# A nanobody interface with DNA polymerase III subunit epsilon

The nanobody covers a largely helical surface of its target, a sequence from bacterial DNA polymerase III subunit epsilon. Leucine and isoleucine side chains make up much of this surface, alongside charged residues, a tyrosine and the N-terminal segment. All structures and outcomes described here are predictions from a structural model and have not been verified by experiment.

Target sequence: MNSEILKEIITTPMPYGKYKGTMIADLPSYYLEWFSTQGFPKGKLGMLLATTFEIKTNGLQEIIDKLKEYVSQES

Starting nanobody: QVQLVESGGGPVEAGGSLRLSCAASGRTDGIQFMAWFRQAPGKEREFLSVLIYGRGFTSIADSVKGRFTMSRDPAKITVYLQMNGLKPEDTAVYYCAAFVFFERSDEEFLVPSIDWGQGTQVTVSS

Co-folded model of the target and the binder:
């Protein structure tokens, strides 16, 4: 099991595009949907985007909020 | 693919307690977190709790904090929801969910997926 990806969506900024600098977990759903229709990037960035998209499209935003609390407690 | 089986629901009197179980089977090594939700008739599905595997972190929704607690079995991929002080408004179908990464042999990256159990009915009589 690998919980580091869940922490990484909260701590990794988008490296390019309209939302450059915004943490991936904070990207709006319509922007993530755009990636889902075009294909997520290969590699780590694509996994972070797809993870965030899957969480948000299943109505699990409160889990992202709880993960943010968890990450802040570890720092 | 992860199969989730909830159990422990049923009728209970107001003020009583129930312990729900969710047993995970199949490709469980990719599970990142497991969560409990409920859905009452005519209402939207409500988040109750989450447990993040590997870190032991748990969190409970404010609406049930103090009455519900989430825990895991130390030996197997099973999570529990202990529900105390039950009220008629707790009547709902309770669902377990697992967030899972799995590897596709020919794609070399992790695929995120949410798997849901079938639900277990909790009915709290006044």

Residues are numbered sequentially along each chain, without an antibody numbering scheme. Mutations are always in the binder, and each trial is compared with the current lead, initially the starting nanobody.

## CDR2 and CDR3 across the target helices

Trial 1 makes R55→D in CDR2, where the arginine forms salt bridges with target E4 and E74, rests against Y70 and lies near the like-charged K7. The mutation is expected to enhance affinity and is carried forward. D55 keeps the contact with Y70 and adds a hydrogen bond to it. This bond and relief from K7 repulsion may outweigh the lost salt bridges.

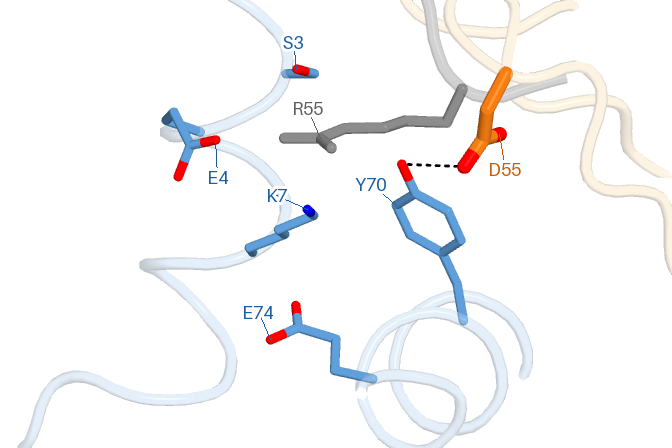
R55→D, with the old side chain in gray, the new one in orange, and target E4, K7, Y70 and E74 in blue. Dashes in these pictures mark polar contacts in a single prediction; some don't hold up in repeat predictions, and the text doesn't count them.

Trial 2, I52→W/F101→Y, replaces a CDR2 isoleucine touching target Y70 and a CDR3 phenylalanine touching N2, I5 and T51. Predicted affinity increases greatly, and both mutations join the current lead. W52 spans target L6, I63, K66, L67 and Y70, while Y101 stays against I5 and hydrogen-bonds to T51. Broader nonpolar burial and the added hydroxyl are both plausible contributors.

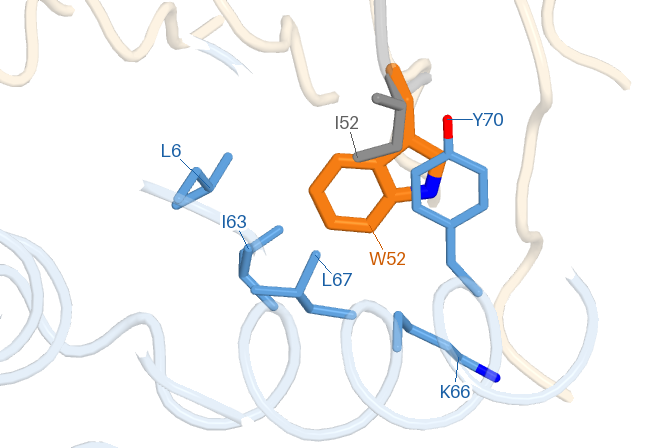
I52→W beside target L6, I63, K66, L67 and Y70.

In trial 3, D55→V/Y101→L changes the residues that hydrogen-bond to target Y70 and T51. The pair is predicted to be strongly deleterious. V55 still touches Y70 and L101 still touches I5, but neither side chain can form a hydrogen bond, which may explain the decline.

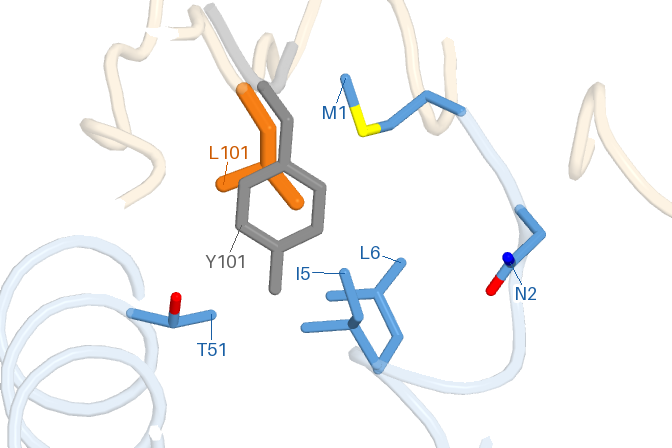
Y101→L near target N2, I5, L6 and T51.

Trial 4 introduces G54→S/I114→V. The CDR2 glycine has no stable partner, whereas I114 in CDR3 contacts target E54, N58 and L60. The combination is predicted to be beneficial and becomes the current lead. Binder S54 hydrogen-bonds to target Y70, and V114 retains N58, L60 and a backbone hydrogen bond to E54. Binder D29 and Q32 also gain bonds to the backbone of target M1, so the benefit may reflect a better overall fit.

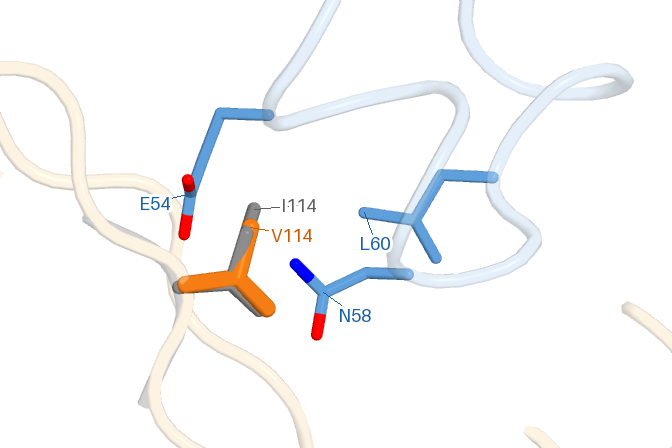
I114→V beside target E54, N58 and L60.

## The nonpolar face and the target's N-terminus

Trial 5, F99→E/P112→L, alters two CDR3 residues: F99 lies against target L6, T51, E54 and I55, and P112 against A50, T51 and E54. Predicted affinity decreases sharply. E99 retains only I55, and L112 makes no persistent contact. A carboxylate probably suits this partly nonpolar site beside E54 poorly, and losing proline may also reshape the loop.

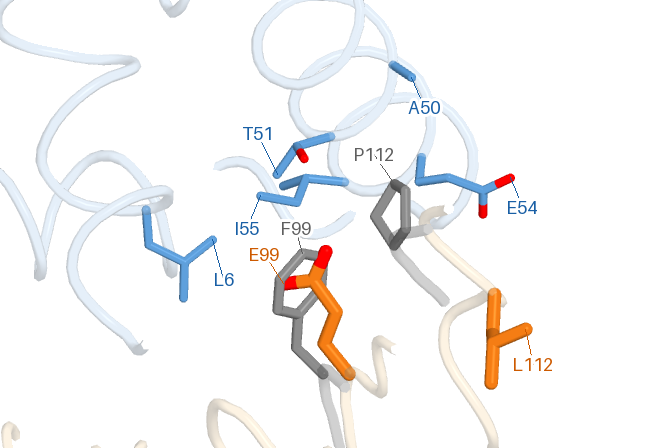
F99→E/P112→L with target L6, A50, T51, E54 and I55.

Trial 6 makes W52→E/Y101→L. In the current lead, W52 covers target I63, K66, L67 and Y70, while Y101 touches S3 and I5 and hydrogen-bonds to T51 and the L6 backbone. These mutations are expected to reduce affinity substantially. E52 only grazes S3, L6 and K7, and L101 scarcely reaches I5 and T51. Removing both rings probably leaves nonpolar target surface uncovered.

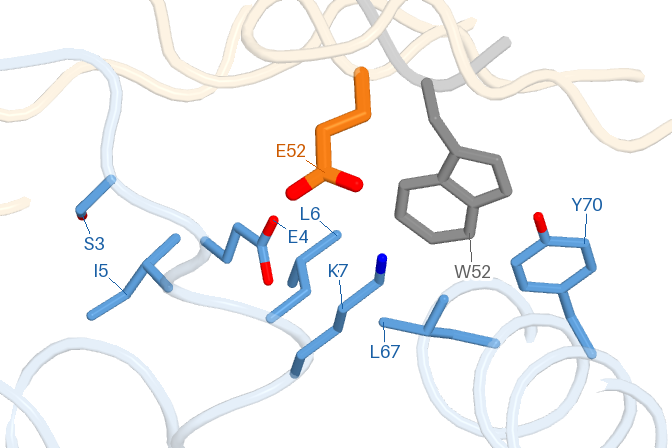
W52→E with target S3, L6, K7, L67 and Y70.

In trial 7, Y101→V/E103→Y replaces the same tyrosine and a nearby CDR3 glutamate that touches target M1. A large decrease in predicted affinity follows. V101 contacts only M1, and Y103 brushes M47. The new tyrosine apparently cannot make up for the hydrogen bonds and packing lost at position 101.

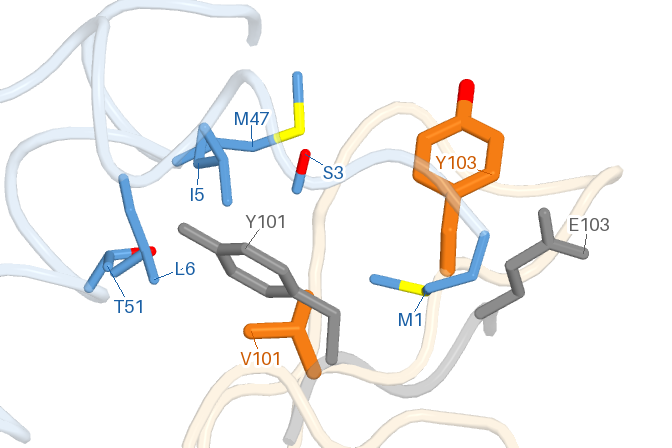
Y101→V/E103→Y among target M1, I5, L6, M47 and T51.

Trial 8, F33→W/L110→Y, enlarges a CDR1 residue that meets target L6, L60 and I63 and a CDR3 residue that meets M1 and M47. The change is predicted to be deleterious. W33 loses L6, while Y110 contacts N2, I5 and M47 and hydrogen-bonds to N2. The bonds from binder D29 and Q32 to M1 disappear, suggesting that the added bulk displaces the target's N-terminus.

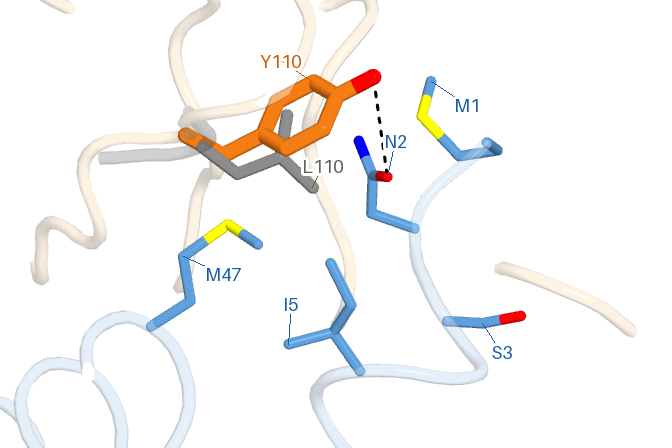
L110→Y near target M1, N2, I5 and M47.

## CDR3 against the helix bearing T51

Trial 9 makes the single mutation P112→W, at the proline that sits against target A50, T51 and E54. Predicted affinity decreases markedly. The tryptophan keeps these partners and adds a hydrogen bond to T51, so its own contacts do not explain the result. Bonds to the backbone of target M1 and L6 are lost elsewhere, which suggests that the compact, rigid proline helps position the wider interface.

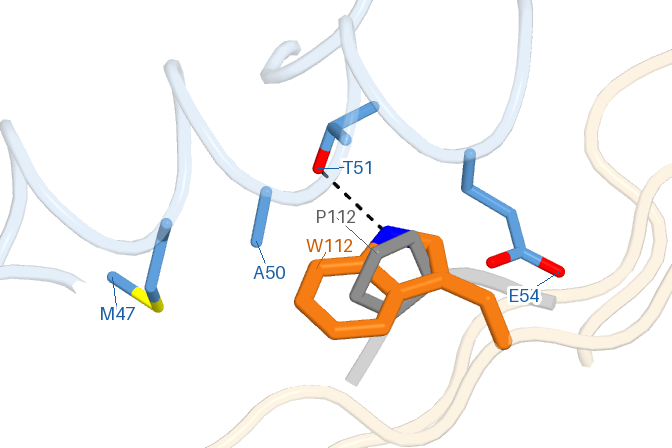
P112→W beside target M47, A50, T51 and E54.

Trial 10, L110→Q/P112→N, puts amides in place of the leucine touching target M1 and M47 and the proline touching A50, T51 and E54. The pair is expected to reduce affinity greatly. Q110 keeps only M47, and N112 hydrogen-bonds to T51 and touches E54 but loses A50. Poorer nonpolar packing or a looser loop could be responsible.

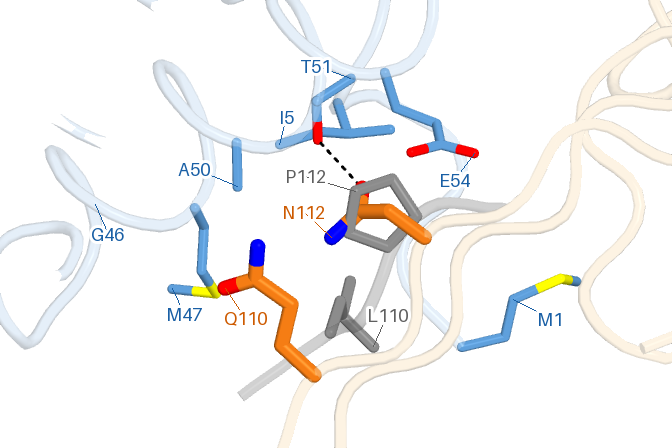
L110→Q/P112→N with target M1, M47, A50, T51 and E54.

## Contacts around target Y70 and M1

In trial 11, F57→L replaces a CDR2 ring that leans on target Y70. The mutation is predicted to be neutral and is not retained. L57 makes only marginal contact with Y70, implying that ring-to-ring packing at this position contributes little.

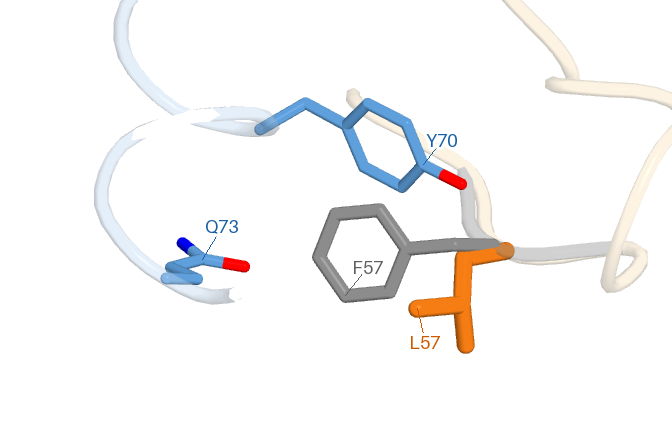
F57→L near target Y70 and Q73.

Trial 12 makes D29→E/L110→F. The backbone of D29 in CDR1 hydrogen-bonds to that of target M1, and L110 touches M1 and M47. Predicted affinity decreases. E29 has no lasting contact, and F110 lies against I5 and M47. As in trial 8, a ring at position 110 accompanies lost contacts with M1, although neither trial isolates its effect.

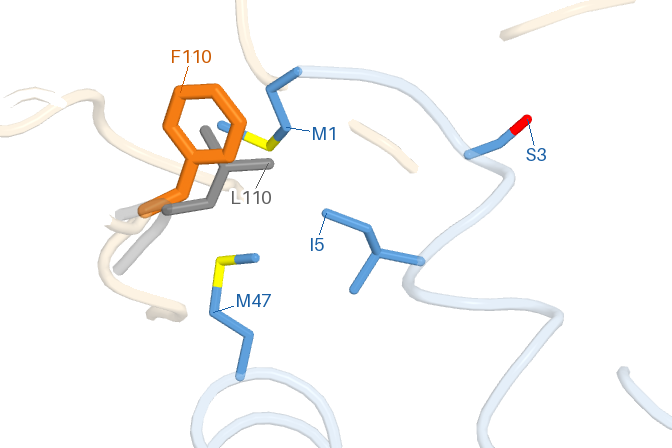
L110→F with target M1, S3, I5 and M47.

Trial 13, S54→A/S113→N, changes the serine bonded to target Y70 and a CDR3 serine that just reaches target E54. Predicted affinity is essentially unchanged, and the current lead stands. A54 only skims N2 and Y70, and N113 remains peripheral. The S54 hydrogen bond therefore seems dispensable, and it may not be the source of the gain in trial 4.

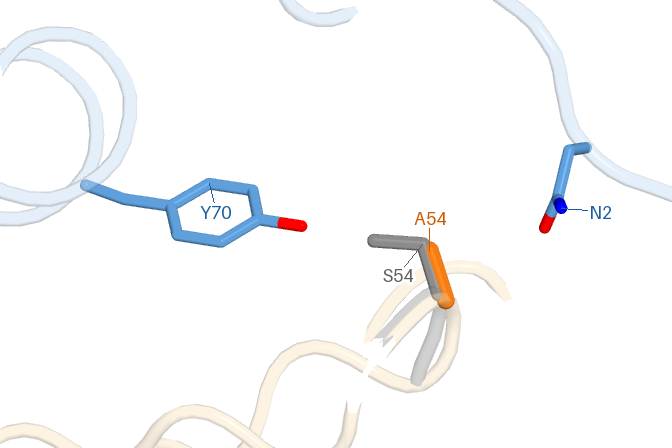
S54→A near target N2 and Y70.

## Ring side chains across the binder loops

Trial 14 introduces W52→Y/V114→K, where W52 lies along target I63, K66, L67 and Y70 and V114 against N58 and L60. The combination is predicted to be highly deleterious. Y52 touches I63 and L67 and hydrogen-bonds to their backbones but gives up K66 and Y70, while K114 hardly engages E54 and N58. Both the smaller ring and a charge in place of the valine beside L60 may contribute.

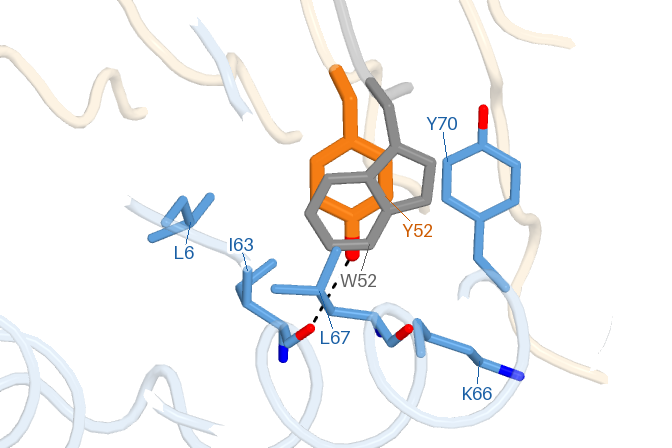
W52→Y beside target I63, K66, L67 and Y70.

In trial 15, F57→K/Y101→L replaces the phenylalanine on target Y70 and the tyrosine bonded to T51 and the L6 backbone. Predicted affinity decreases steeply. K57 still contacts Y70, whereas L101 keeps only I5. Position 57 tolerates leucine, and every design with L101 fares much worse, so the tyrosine is the likelier loss, though the lysine may add to it.

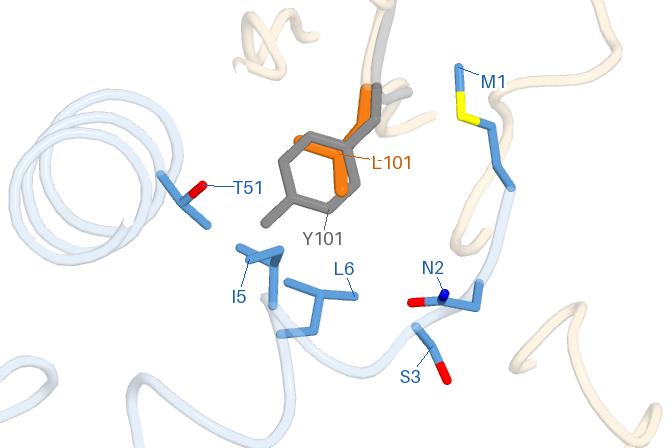
Y101→L with target S3, I5, L6 and T51.

Trial 16, F33→Y/W52→Y, alters the ring on target L6, L60 and I63 and the ring on I63, K66, L67 and Y70. Together the mutations are expected to reduce affinity severely. Y33 loses L60, and Y52 holds only L67, with a hydrogen bond to its backbone. Aromatic character alone appears insufficient here, and ring size and polarity probably matter too.

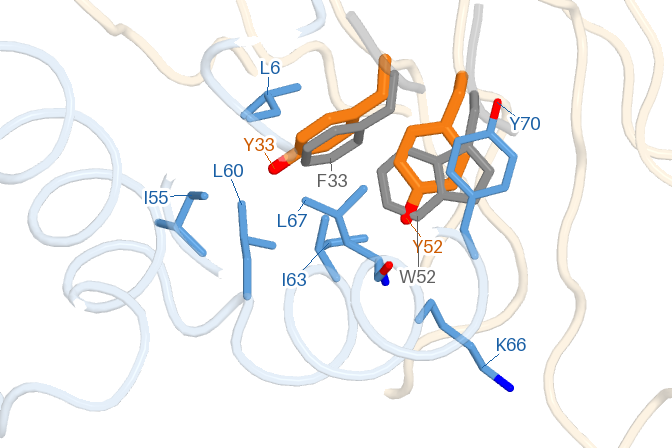
F33→Y/W52→Y among target L6, L60, I63, K66, L67 and Y70.

Trial 17 makes S54→T/P112→Y, at the serine bonded to target Y70 and the proline against A50, T51 and E54. The result is a large decrease in predicted affinity. T54 loses the Y70 bond and lightly meets the target's N-terminus, while Y112 keeps the proline's partners and hydrogen-bonds to T51. The resemblance to trial 9 points to loss of the proline as the likelier cause.

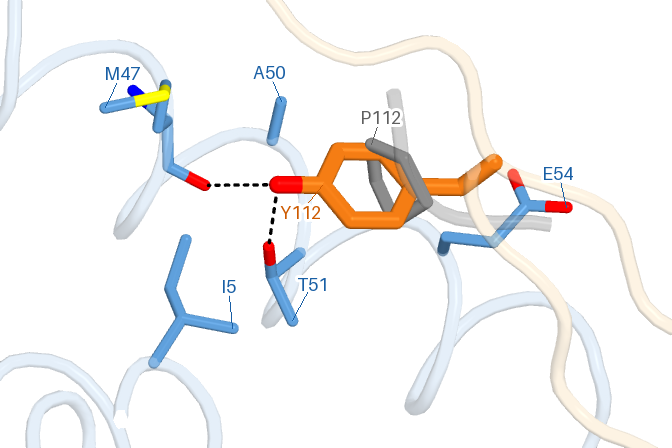
P112→Y beside target M47, A50, T51 and E54.

Trial 18, F33→N/F57→A, removes the ring that meets target L6, L60 and I63 and the one that meets Y70. The pair is predicted to be strongly deleterious. A57 still touches Y70, but N33 makes only faint contact with L6 and I63. Given the tolerance at position 57 in trial 11, the small polar asparagine facing a nonpolar patch is the more probable cause.

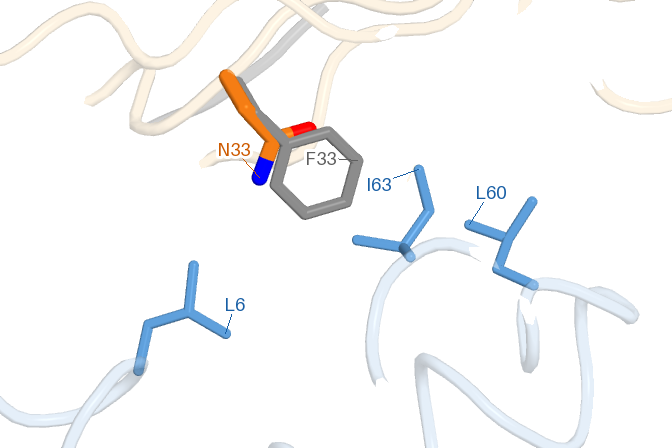
F33→N near target L6, L60 and I63.

## The resulting interface

The best design overall is the lead from trial 4, which carries I52→W/G54→S/R55→D/F101→Y/I114→V. Its predicted affinity is much higher than that of the starting nanobody, and its interface is modelled with confidence.

Final nanobody: QVQLVESGGGPVEAGGSLRLSCAASGRTDGIQFMAWFRQAPGKEREFLSVLWYSDGFTSIADSVKGRFTMSRDPAKITVYLQMNGLKPEDTAVYYCAAFVYFERSDEEFLVPSVDWGQGTQVTVSS

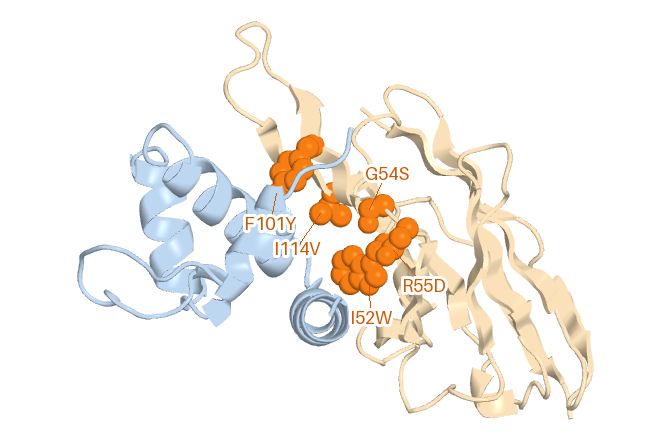
The whole final complex, with the target in pale blue, the binder in pale orange and the side chains that differ from the start as orange spheres.

The predictions favor a binder that covers the target's nonpolar face with well-fitted rings: tryptophan at position 52 along target I63, K66, L67 and Y70, phenylalanine at 33 over L6, L60 and I63, and phenylalanine at 99 beside L6 and I55. They also favor tyrosine at 101, which combines packing with hydrogen bonds to target T51 and the L6 backbone, and aliphatic residues at 110 and 114. These preferences come from paired mutations. Single mutations support proline at 112 and aspartate over arginine at 55. Binder positions 54, 57 and 113 appear to tolerate modest changes.

The predictions disfavor smaller or more polar replacements for the rings at 33, 52, 99 and 101, extra bulk at 33 or 110, lysine at 114, and every tested replacement of P112, even those that add a hydrogen bond to the target.